An antibody Fv against a Phytophthora kernoviae UPF0029 protein

A phenylalanine in a loop of the target, surrounded by side chains from the antibody's heavy chain, is the landmark of this site. The target is a UPF0029 domain-containing protein from Phytophthora kernoviae, possibly just one domain of it. All structures and binding outcomes here are computed, and none is measured.

Target sequence: MAIIRRSGVKLGPGGLIRAYGAAAQEVLEQAEIIDKVPTQFLRVRTSFSYVDVVKRACEHFTAEFVSQEFTQDATFTLSVPVHNTTQFVDFVKTKSSGRVEVEEL

Starting Fv: VH: QVQLQQSGAELVRAGSSVKMSCKASGYTFTLEYFNWVKQRPGQGLEWIGYIVPQSGYTSYNEKFKGKTTLTVDRSSSTAYMQLRSLTSEDAAVYFCARHTIGFGRSSYYEKTSWGQGTTLTVSS VL: DIQMTQTTSSLSASLGDRVTISCRASQDIFNDLNWYQQKPDGTVKLLIYYAKRLQSGVPSRFSGSGSGTDYSLTISNLEHEDIATYFCQQDLDGVYTFGGGTKLEIK

A model of the two together, with the target as the first chain:
């Protein structure tokens, strides 16, 4: 078992090895155990009218902004937890009536 | 704090055109939308459209297509709105509002500032 | 287009009161709702964005609530500076729509 921390936390909490066993030796194993959630990159391209949809999707599905390019449209490279990717894509497609383009990288 | 300075009051003859400005202080590396909003005397707020300085992208309320043209001078951080074929129905206060979005790795921030408004009077 | 309705066009309250201003959308707007204050001199500022988030520099006596189609702005402990007209505005579909406004007067 592992303790998962949200993105942006500098230090994980003390360890919870066999989390249940924390009661046995938690003093020395209170070092934080941080499991990394598997992520993948998505490229998202949209008109500026739907940037808010992308922002909300990132909040809802714990995606991070890796880079942005603002030209004729808005292009985002996002890091999205693999287990959230289908929901992320469904959210942006539904809220934009298909106008937000998503490419898995 | 963040200041949007709109151009001064205008008195313009019916049938002609007017161009008003909205200048933002300072350059940013953030995404910006310059929105324009109409308010007739004693009435509510009505969205006209926006322009994105980085690309010149515009979005208009369909009601104002044909009436308005939004442009921007990126080097001076100044947005412009032109109204054409003026009638008494165009007499109003026109606001600009700047929405900015900054992106960090795990979050973003937003801020919206409004200009003081530009009063347009239309004479016959 | 999404229609935004503020059924109360004006209300009057006393200093120190708590007031609630309602806003209804014609469809679910998923918390993409802002509240604006327009002072009697015409100046406008953002109070609340994304339904519940307080804009920097806005007093904590302002709060937003609601979801789906029904949203509210609550002003606690009314002060003289709160004399204003309050507008809700949606921005879900790239076309921004304002409510009709609610004028607040303090007796």
């Amino acid at each position: 078992m592992a303790i998962i921390r949200r993105s942006g936390v500098k230090l994980g909490p003390g360890g919870l090895i066999r989390a249940y066993g924390a009661a046995a030796q938690e003093v020395l194993e209170q070092a934080e155990i941080i499991d990394k959630v598997p992520t993948q990159f998505l490229r998202v391209r949209t008109s500026f009218s739907y940037v808010d949809v992308v922002k909300r999707a990132c909040e809802h599905f714990t995606a991070e902004f890796v880079s942005q390019e603002f030209t004729q449209d808005a292009t985002f490279t996002l890091s999205v937890p693999v287990h959230n990717t289908t929901q992320f894509v469904d959210f942006v497609k539904t809220k934009s009536s298909g106008r937000v383009e998503v490419e898995e990288l | 704090q963040v200041q949007l300075q709109q151009s001064g009051a205008e008195l313009v003859r019916a049938g002609s055109s007017v161009k008003m400005s909205c200048k933002a202080s300072g350059y940013t590396f953030t995404l910006e939308y310059f929105n324009w909003v109409k308010q007739r005397p004693g009435q509510g707020l009505e969205w006209i459209g926006y322009i994105v300085p980085q690309s010149g992208y515009t979005s208009y309320n369909e009601k104002f297509k044909g009436k308005t043209t939004l442009t921007v001078d990126r080097s001076s951080s100044t947005a412009y709105m032109q109204l054409r074929s003026l009638t008494s129905e165009d007499a109003a206060v026109y606001f600009c509002a700047r929405h900015t979005i900054g992106f960090g790795r795990s979050s973003y921030y937003e801020k919206t500032s409004w200009g003081q408004g530009t009063t347009l009077t239309v004479s016959s | 287009d999404i229609q935004m309705t503020q059924t109360t066009s004006s209300l009057s309250a006393s200093l120190g009161d708590r007031v609630t201003i309602s806003c209804r959308a014609s469809q679910d707007i998923f918390n993409d709702l802002n509240w604006y204050q327009q002072k009697p001199d015409g100046t406008v500022k953002l109070l609340i964005y994304y339904a519940k988030r307080l804009q920097s520099g806005v007093p904590s006596r302002f709060s937003g609530s609601g979801s789906g189609t029904d949203y509210s702005l609550t002003i606690s402990n009314l002060e003289h500076e709160d004399i204003a007209t309050y507008f809700c505005q949606q921005d879900l579909d790239g076309v921004y729509t304002f409510g009709g406004g609610t004028k607040l007067e303090i007796k």

Numbering is sequential along each chain. That phenylalanine is target Phe48, and heavy Leu31, Tyr33, Val52, Ser55 and Tyr57 pack on it. Heavy CDR3 reaches a strand surface around target Phe65 and, with the light chain, meets a helix bearing target Asp52, Lys55, Arg56 and Glu59. Each variant is built on the template, the best design so far, and compared with it.

1. With light phenylalanine 30 to glutamine and light tyrosine 50 to glutamate, affinity in silico declines steeply relative to the template. The rings packed on target Lys95 and Arg56, respectively. Now Gln30 makes a backbone hydrogen bond to Lys95, and Glu50 bonds to target His60. The pose shifts, and heavy CDR3 loses contacts with target Glu59, Phe65 and Phe70. The new polar bonds seem poor compensation for the lost packing.

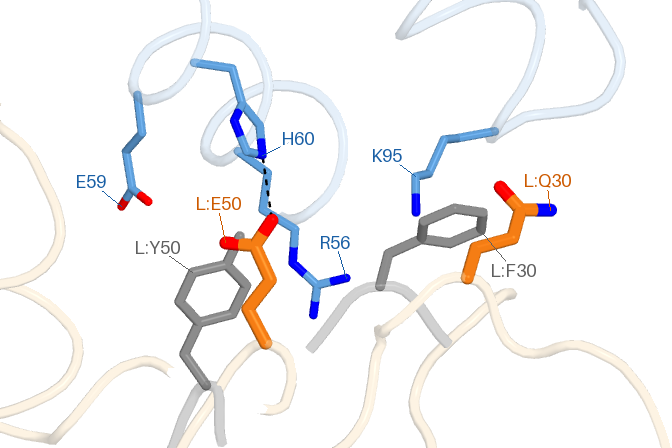
Light tyrosine 50 to glutamate and phenylalanine 30 to glutamine, old side chains gray and new ones orange, with target Arg56, Glu59, His60 and Lys95 in blue. These views use one predicted model apiece and draw its polar contacts as dashes; some don't hold up in repeat predictions, and the text doesn't count them.

2. The variant with heavy tyrosine 33 to isoleucine and light aspartate 91 to asparagine looks like a far worse binder in the prediction, which cannot place it reliably. Tyr33 packed on target Phe48 and hydrogen-bonded to its backbone, a bond isoleucine's side chain cannot make. Neutralizing Asp91 ought to ease repulsion from target Asp52, so I suspect the tyrosine, though the two are not separated.

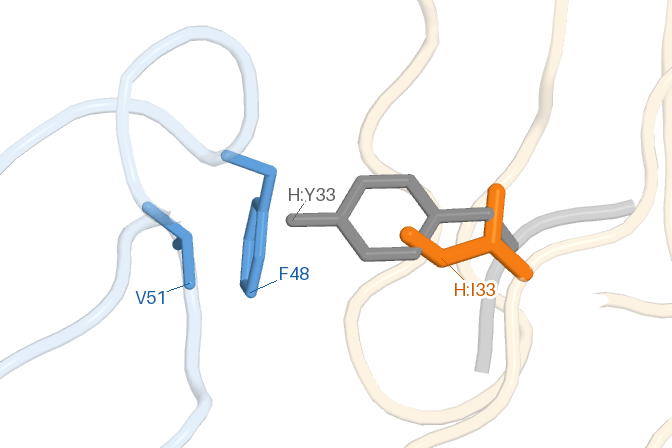
Heavy tyrosine 33 to isoleucine, overlaid on the template's pose, with target Phe48 and Val51.

3. What light tyrosine 50 to isoleucine and light leucine 92 to phenylalanine do, basically, is reduce predicted binding sharply. No dependable pose emerges. Tyr50 lay against target Arg56, and a branched aliphatic group may be a poor replacement for a ring beside arginine. Leu92 had no steady contact, but its added bulk could also matter.

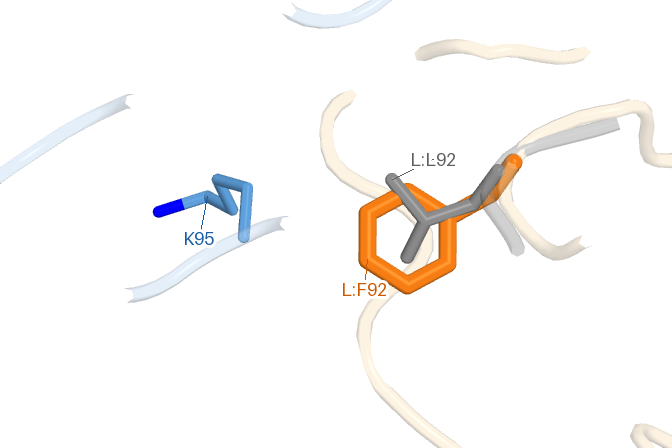
Light leucine 92 to phenylalanine, overlaid on the template's pose, with target Lys95.

4. Heavy glycine 104 to asparagine with heavy tyrosine 108 to alanine gives a computed affinity far below the template's, and an uncertain pose. Tyr108 packed on target Lys55, Glu59 and Phe65 and hydrogen-bonded to Arg56 and Glu59, all probably beyond alanine's reach. Gly104 only grazed Phe65, but may allow the loop a turn that other residues resist.

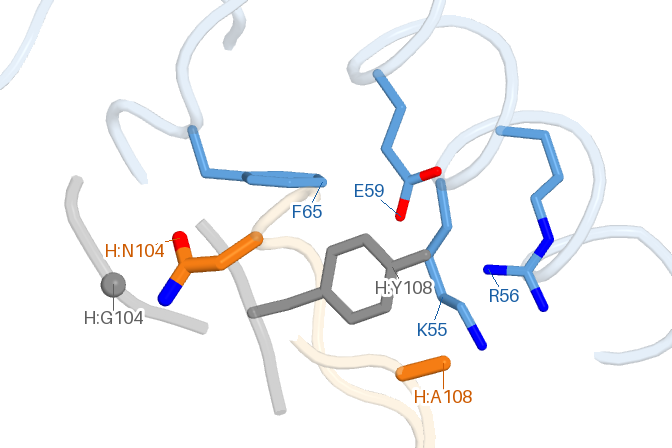
Heavy tyrosine 108 to alanine and glycine 104 to asparagine, overlaid on the template's pose, with target Lys55, Arg56, Glu59 and Phe65.

5. The variant with heavy histidine 99 to arginine and light aspartate 93 to tyrosine looks like a better binder in the model, and becomes the template. Both old residues hardly reached the target. Arg99 forms a salt bridge with target Asp52, albeit near the like charge of Lys55, while Tyr93 packs on target Val53 and Lys95. The pose shifts, costing heavy Glu110 its salt bridge to target Arg56. Either new side chain could account for the gain.

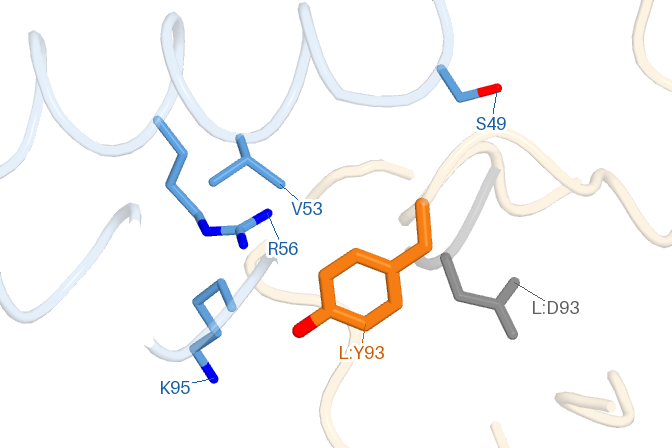
Light aspartate 93 to tyrosine, with target Ser49, Val53, Arg56 and Lys95.

6. What heavy tyrosine 108 to phenylalanine and light leucine 33 to valine do is leave predicted binding about as it was, so neither is kept. The ring at 108 still packs on target Lys55 and Phe65 but loses Glu59. Tyr108 was no longer hydrogen-bonding in this template, which may be why its hydroxyl seems dispensable. Light position 33 makes no steady contact either way.

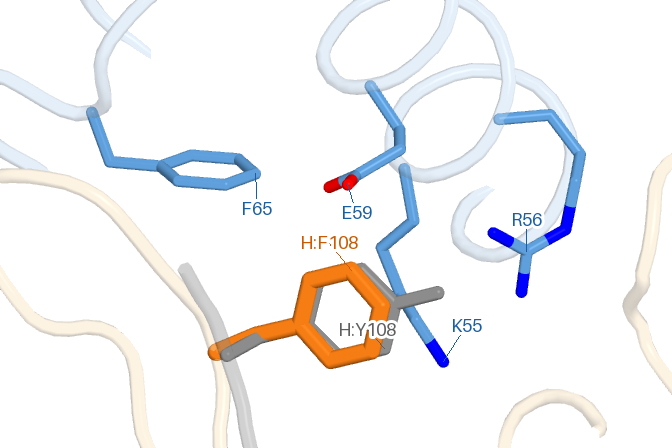
Heavy tyrosine 108 to phenylalanine, with target Lys55, Arg56, Glu59 and Phe65.

7. With heavy tyrosine 50 to glutamine and heavy serine 106 to tyrosine, affinity in silico is on par with the template, which stays. Gln50 only brushes target Ser49, where the tyrosine made a hydrogen bond. Tyr106 packs on target Glu64, where serine had no steady contact, and the pose shifts. A loss and a gain may cancel, or both may matter little.

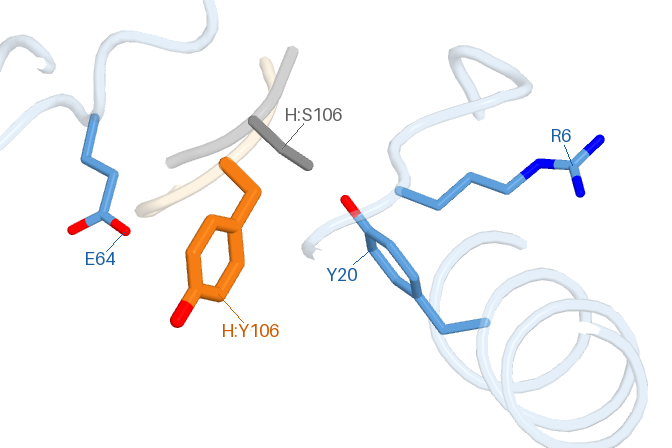
Heavy serine 106 to tyrosine, with target Arg6, Tyr20 and Glu64.

8. The variant with heavy phenylalanine 103 to tyrosine and light phenylalanine 30 to methionine looks like a worse binder in the prediction. Tyr103 keeps target Phe65, Gln68, Phe70 and Phe76 but loses Lys55. Met30 adds target Arg56 and Phe91 to the Lys95 contact. The pose shifts, and heavy Arg105 loses its backbone bond to Phe65. A hydroxyl may be unwelcome in so aromatic a patch, though methionine could share the blame.

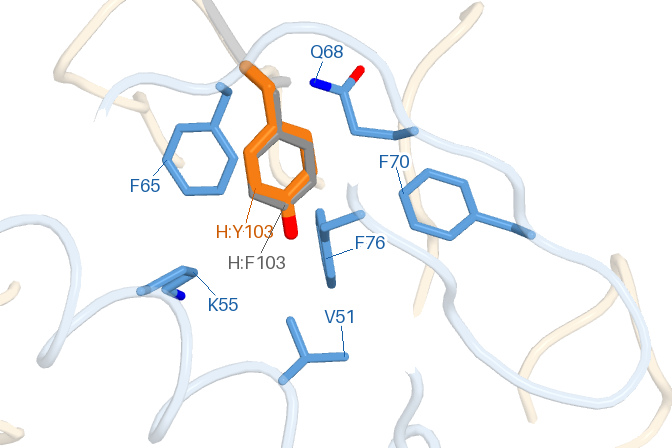
Heavy phenylalanine 103 to tyrosine, with target Val51, Lys55, Phe65, Gln68, Phe70 and Phe76.

9. What heavy serine 107 to glycine, heavy tyrosine 108 to phenylalanine, light aspartate 32 to asparagine and light valine 95 to arginine do together is boost predicted binding, and all four enter the template. The contacts do not explain it. Phe108 retains only target Lys55, Asn32 gives up a salt bridge to target Arg56, and heavy Arg105 loses its backbone bond to target Phe65. Position 107 still just grazes Phe65, and light 95 has no steady contact. Loop shape or reduced negative charge near target Asp52 might contribute.

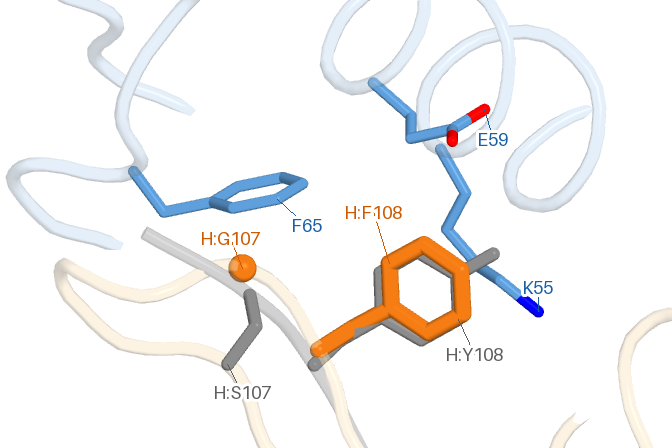
Heavy tyrosine 108 to phenylalanine and serine 107 to glycine, with target Lys55, Glu59 and Phe65.

10. Heavy tyrosine 57 to asparagine with heavy arginine 99 to methionine sends computed affinity far below the template's, and the pose becomes unreliable. Tyr57 packed on target Ser47 and Phe48 and hydrogen-bonded to Ser49, a span asparagine is probably too short to cover. Methionine cannot keep the salt bridge to target Asp52. Either loss might suffice.

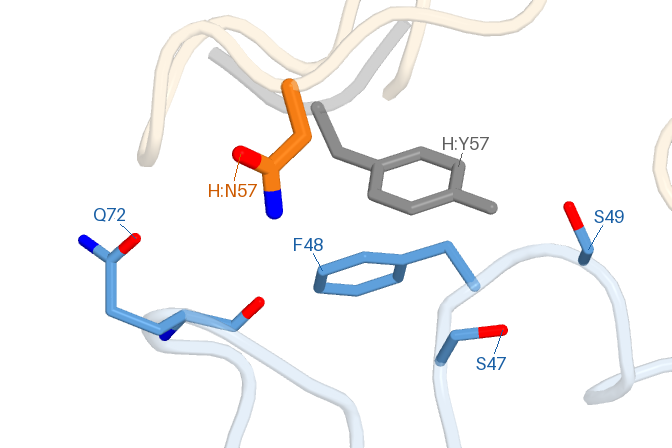
Heavy tyrosine 57 to asparagine, overlaid on the template's pose, with target Ser47, Phe48, Ser49 and Gln72.

11. The variant with heavy valine 52 to threonine, heavy tyrosine 57 to arginine, heavy phenylalanine 103 to tryptophan and light leucine 92 to phenylalanine looks like a much worse binder in the model. Thr52 still packs on target Phe48, but Arg57 leaves that loop for the backbone of target Gln72. Trp103 adds target Val51 to its contacts. Phe92 packs on target Asp52, Val53 and Lys95, while neighboring light Tyr93 loses Val53. The larger rings touch more, but may crowd the site or fail to make up for Tyr57.

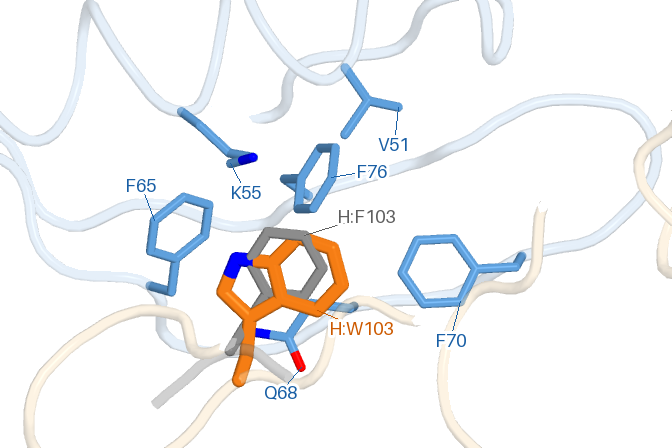
Heavy phenylalanine 103 to tryptophan, with target Val51, Lys55, Phe65, Gln68, Phe70 and Phe76.

12. What heavy phenylalanine 103 to valine and light tyrosine 96 to lysine do is cut predicted binding heavily. Val103 reaches only target Phe65, giving up Lys55, Gln68, Phe70 and Phe76, so it likely leaves the patch underfilled. Lys96 loses the tyrosine's faint touch on target Asp52 and forms no salt bridge there. Light Phe30 also slips off target Lys95.

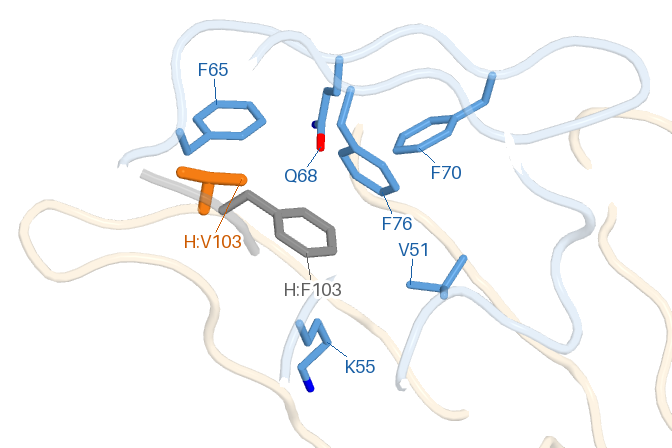
Heavy phenylalanine 103 to valine, with target Val51, Lys55, Phe65, Gln68, Phe70 and Phe76.

13. With heavy tyrosine 33 to tryptophan and heavy phenylalanine 108 to leucine, affinity in silico falls steeply, and no credible pose remains. Tryptophan is aromatic but lacks the hydroxyl that presumably bonds to the backbone of target Phe48, as did isoleucine in variant 2. Leucine removes the flat face that lay on target Lys55. Their effects cannot be told apart.

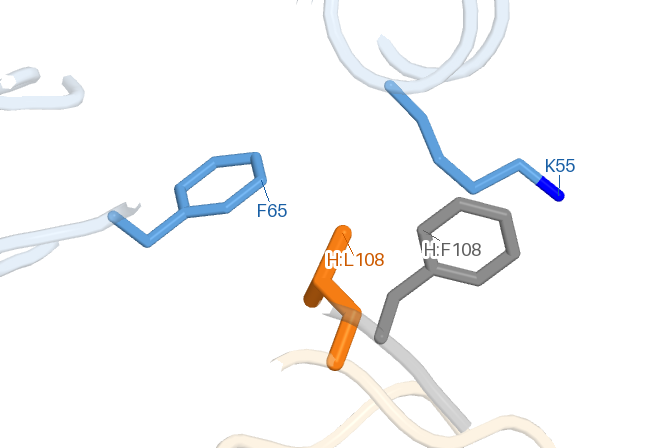
Heavy phenylalanine 108 to leucine, with target Lys55 and Phe65.

14. The variant with heavy arginine 99 to methionine, heavy glycine 104 to threonine, light phenylalanine 30 to tyrosine and light lysine 52 to serine looks like a far worse binder, with no settled pose predicted. The charge paired with target Asp52 is gone again. Threonine may stiffen CDR3, and Tyr30 adds a hydroxyl to a ring that packed on target Arg56, Phe91 and Lys95. Lys52 had no steady contact to lose.

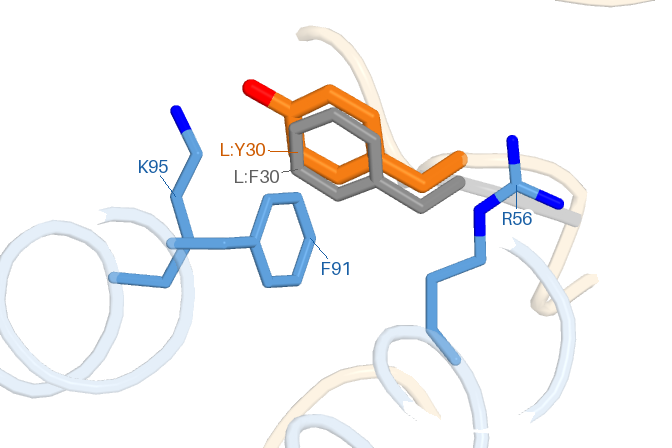
Light phenylalanine 30 to tyrosine, overlaid on the template's pose, with target Arg56, Phe91 and Lys95.

15. What heavy arginine 99 to methionine and light leucine 92 to glutamine do is greatly weaken predicted binding, leaving the pose undetermined. Leu92 only skimmed target Ser49, Asp52 and Val53, whereas Arg99 held a salt bridge to Asp52. Every variant with Met99 has lost its pose, which points to that substitution, although it never appears alone.

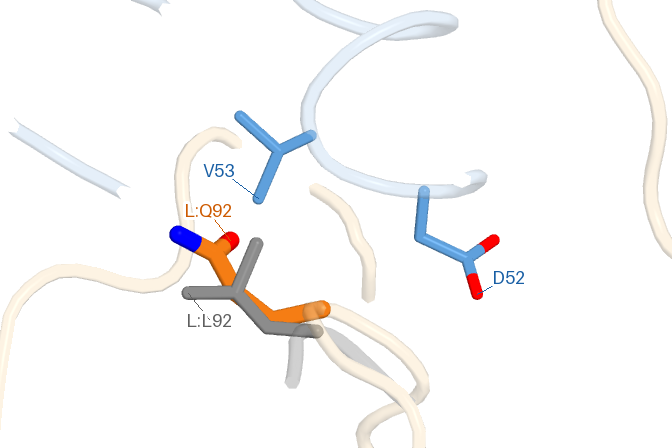
Light leucine 92 to glutamine, overlaid on the template's pose, with target Asp52 and Val53.

16. Heavy glycine 104 to tyrosine with light glycine 94 to glutamate puts computed affinity far below the template's. Tyr104, like the glycine, scarcely meets target Phe65. Glu94 packs on and hydrogen-bonds to target Ser49, but the glycine's backbone-to-backbone bond goes, and light Tyr93 loses target Tyr50 and Val53. Some contacts appear elsewhere, so the size of the drop may reflect strain in loops that relied on glycine.

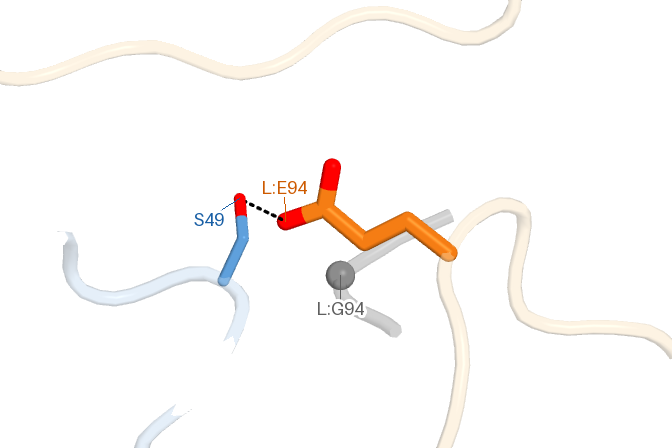
Light glycine 94 to glutamate, with target Ser49.

17. The variant with heavy phenylalanine 29 to serine and light lysine 52 to asparagine looks like a better binder in the prediction, and becomes the template. Neither position makes steady contact before or after. Light Leu92 now packs on target Val53, but that does little to explain the gain, which is presumably indirect.

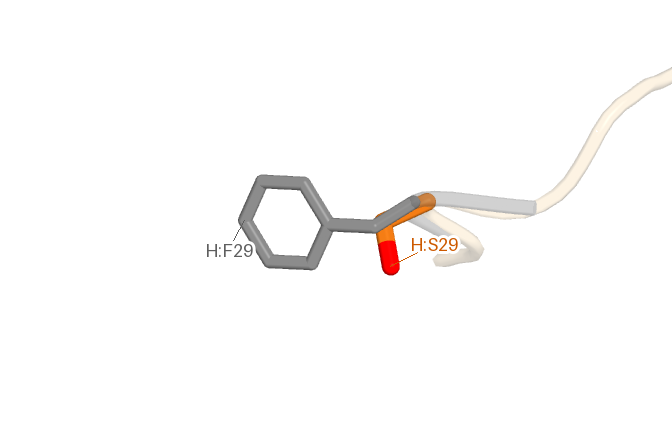
Heavy phenylalanine 29 to serine, with no target residue close enough to draw.

Variant 17 is the best design overall, predicted to bind far better than the start and with a confidently modelled interface. It carries heavy Ser29, Arg99, Gly107 and Phe108, and light Asn32, Asn52, Tyr93 and Arg95.

Final Fv: VH: QVQLQQSGAELVRAGSSVKMSCKASGYTSTLEYFNWVKQRPGQGLEWIGYIVPQSGYTSYNEKFKGKTTLTVDRSSSTAYMQLRSLTSEDAAVYFCARRTIGFGRSGFYEKTSWGQGTTLTVSS VL: DIQMTQTTSSLSASLGDRVTISCRASQDIFNNLNWYQQKPDGTVKLLIYYANRLQSGVPSRFSGSGSGTDYSLTISNLEHEDIATYFCQQDLYGRYTFGGGTKLEIK

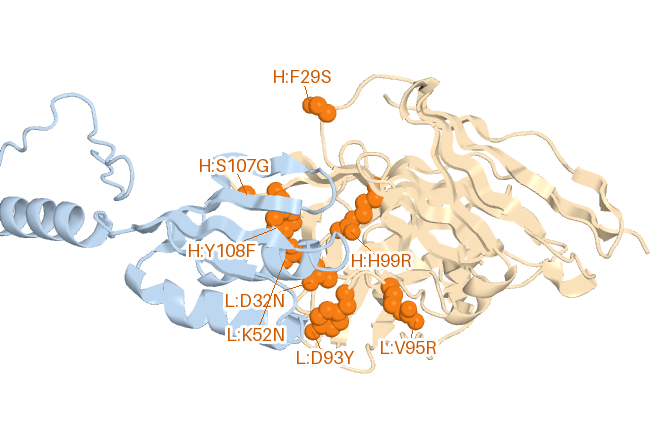
The final complex, target pale blue and Fv pale orange, with side chains that differ from the start as orange spheres.

Since substitutions always came in groups, what this target wants is an inference. The predictions favor tyrosines at heavy 33 and 57, packing on target Phe48 and hydrogen-bonding to its loop, and phenylalanine at heavy 103 against target Phe65, Phe70 and Phe76. Along the helix they favor arginine at heavy 99 for target Asp52 and an aromatic ring at heavy 108 for target Lys55, whose charge heavy Glu110 meets. On the light chain they favor Phe30 and Tyr93 around target Lys95, and Tyr50 with Arg53 at target Glu59.

They argue against methionine at heavy 99, a smaller, larger or more polar residue at heavy 103, phenylalanine at light 92, and replacing the glycines at heavy 104 and light 94. Above all, the predictions disfavor trading the contacting aromatic rings for short or aliphatic side chains, and extra contacts are no guarantee of higher predicted affinity.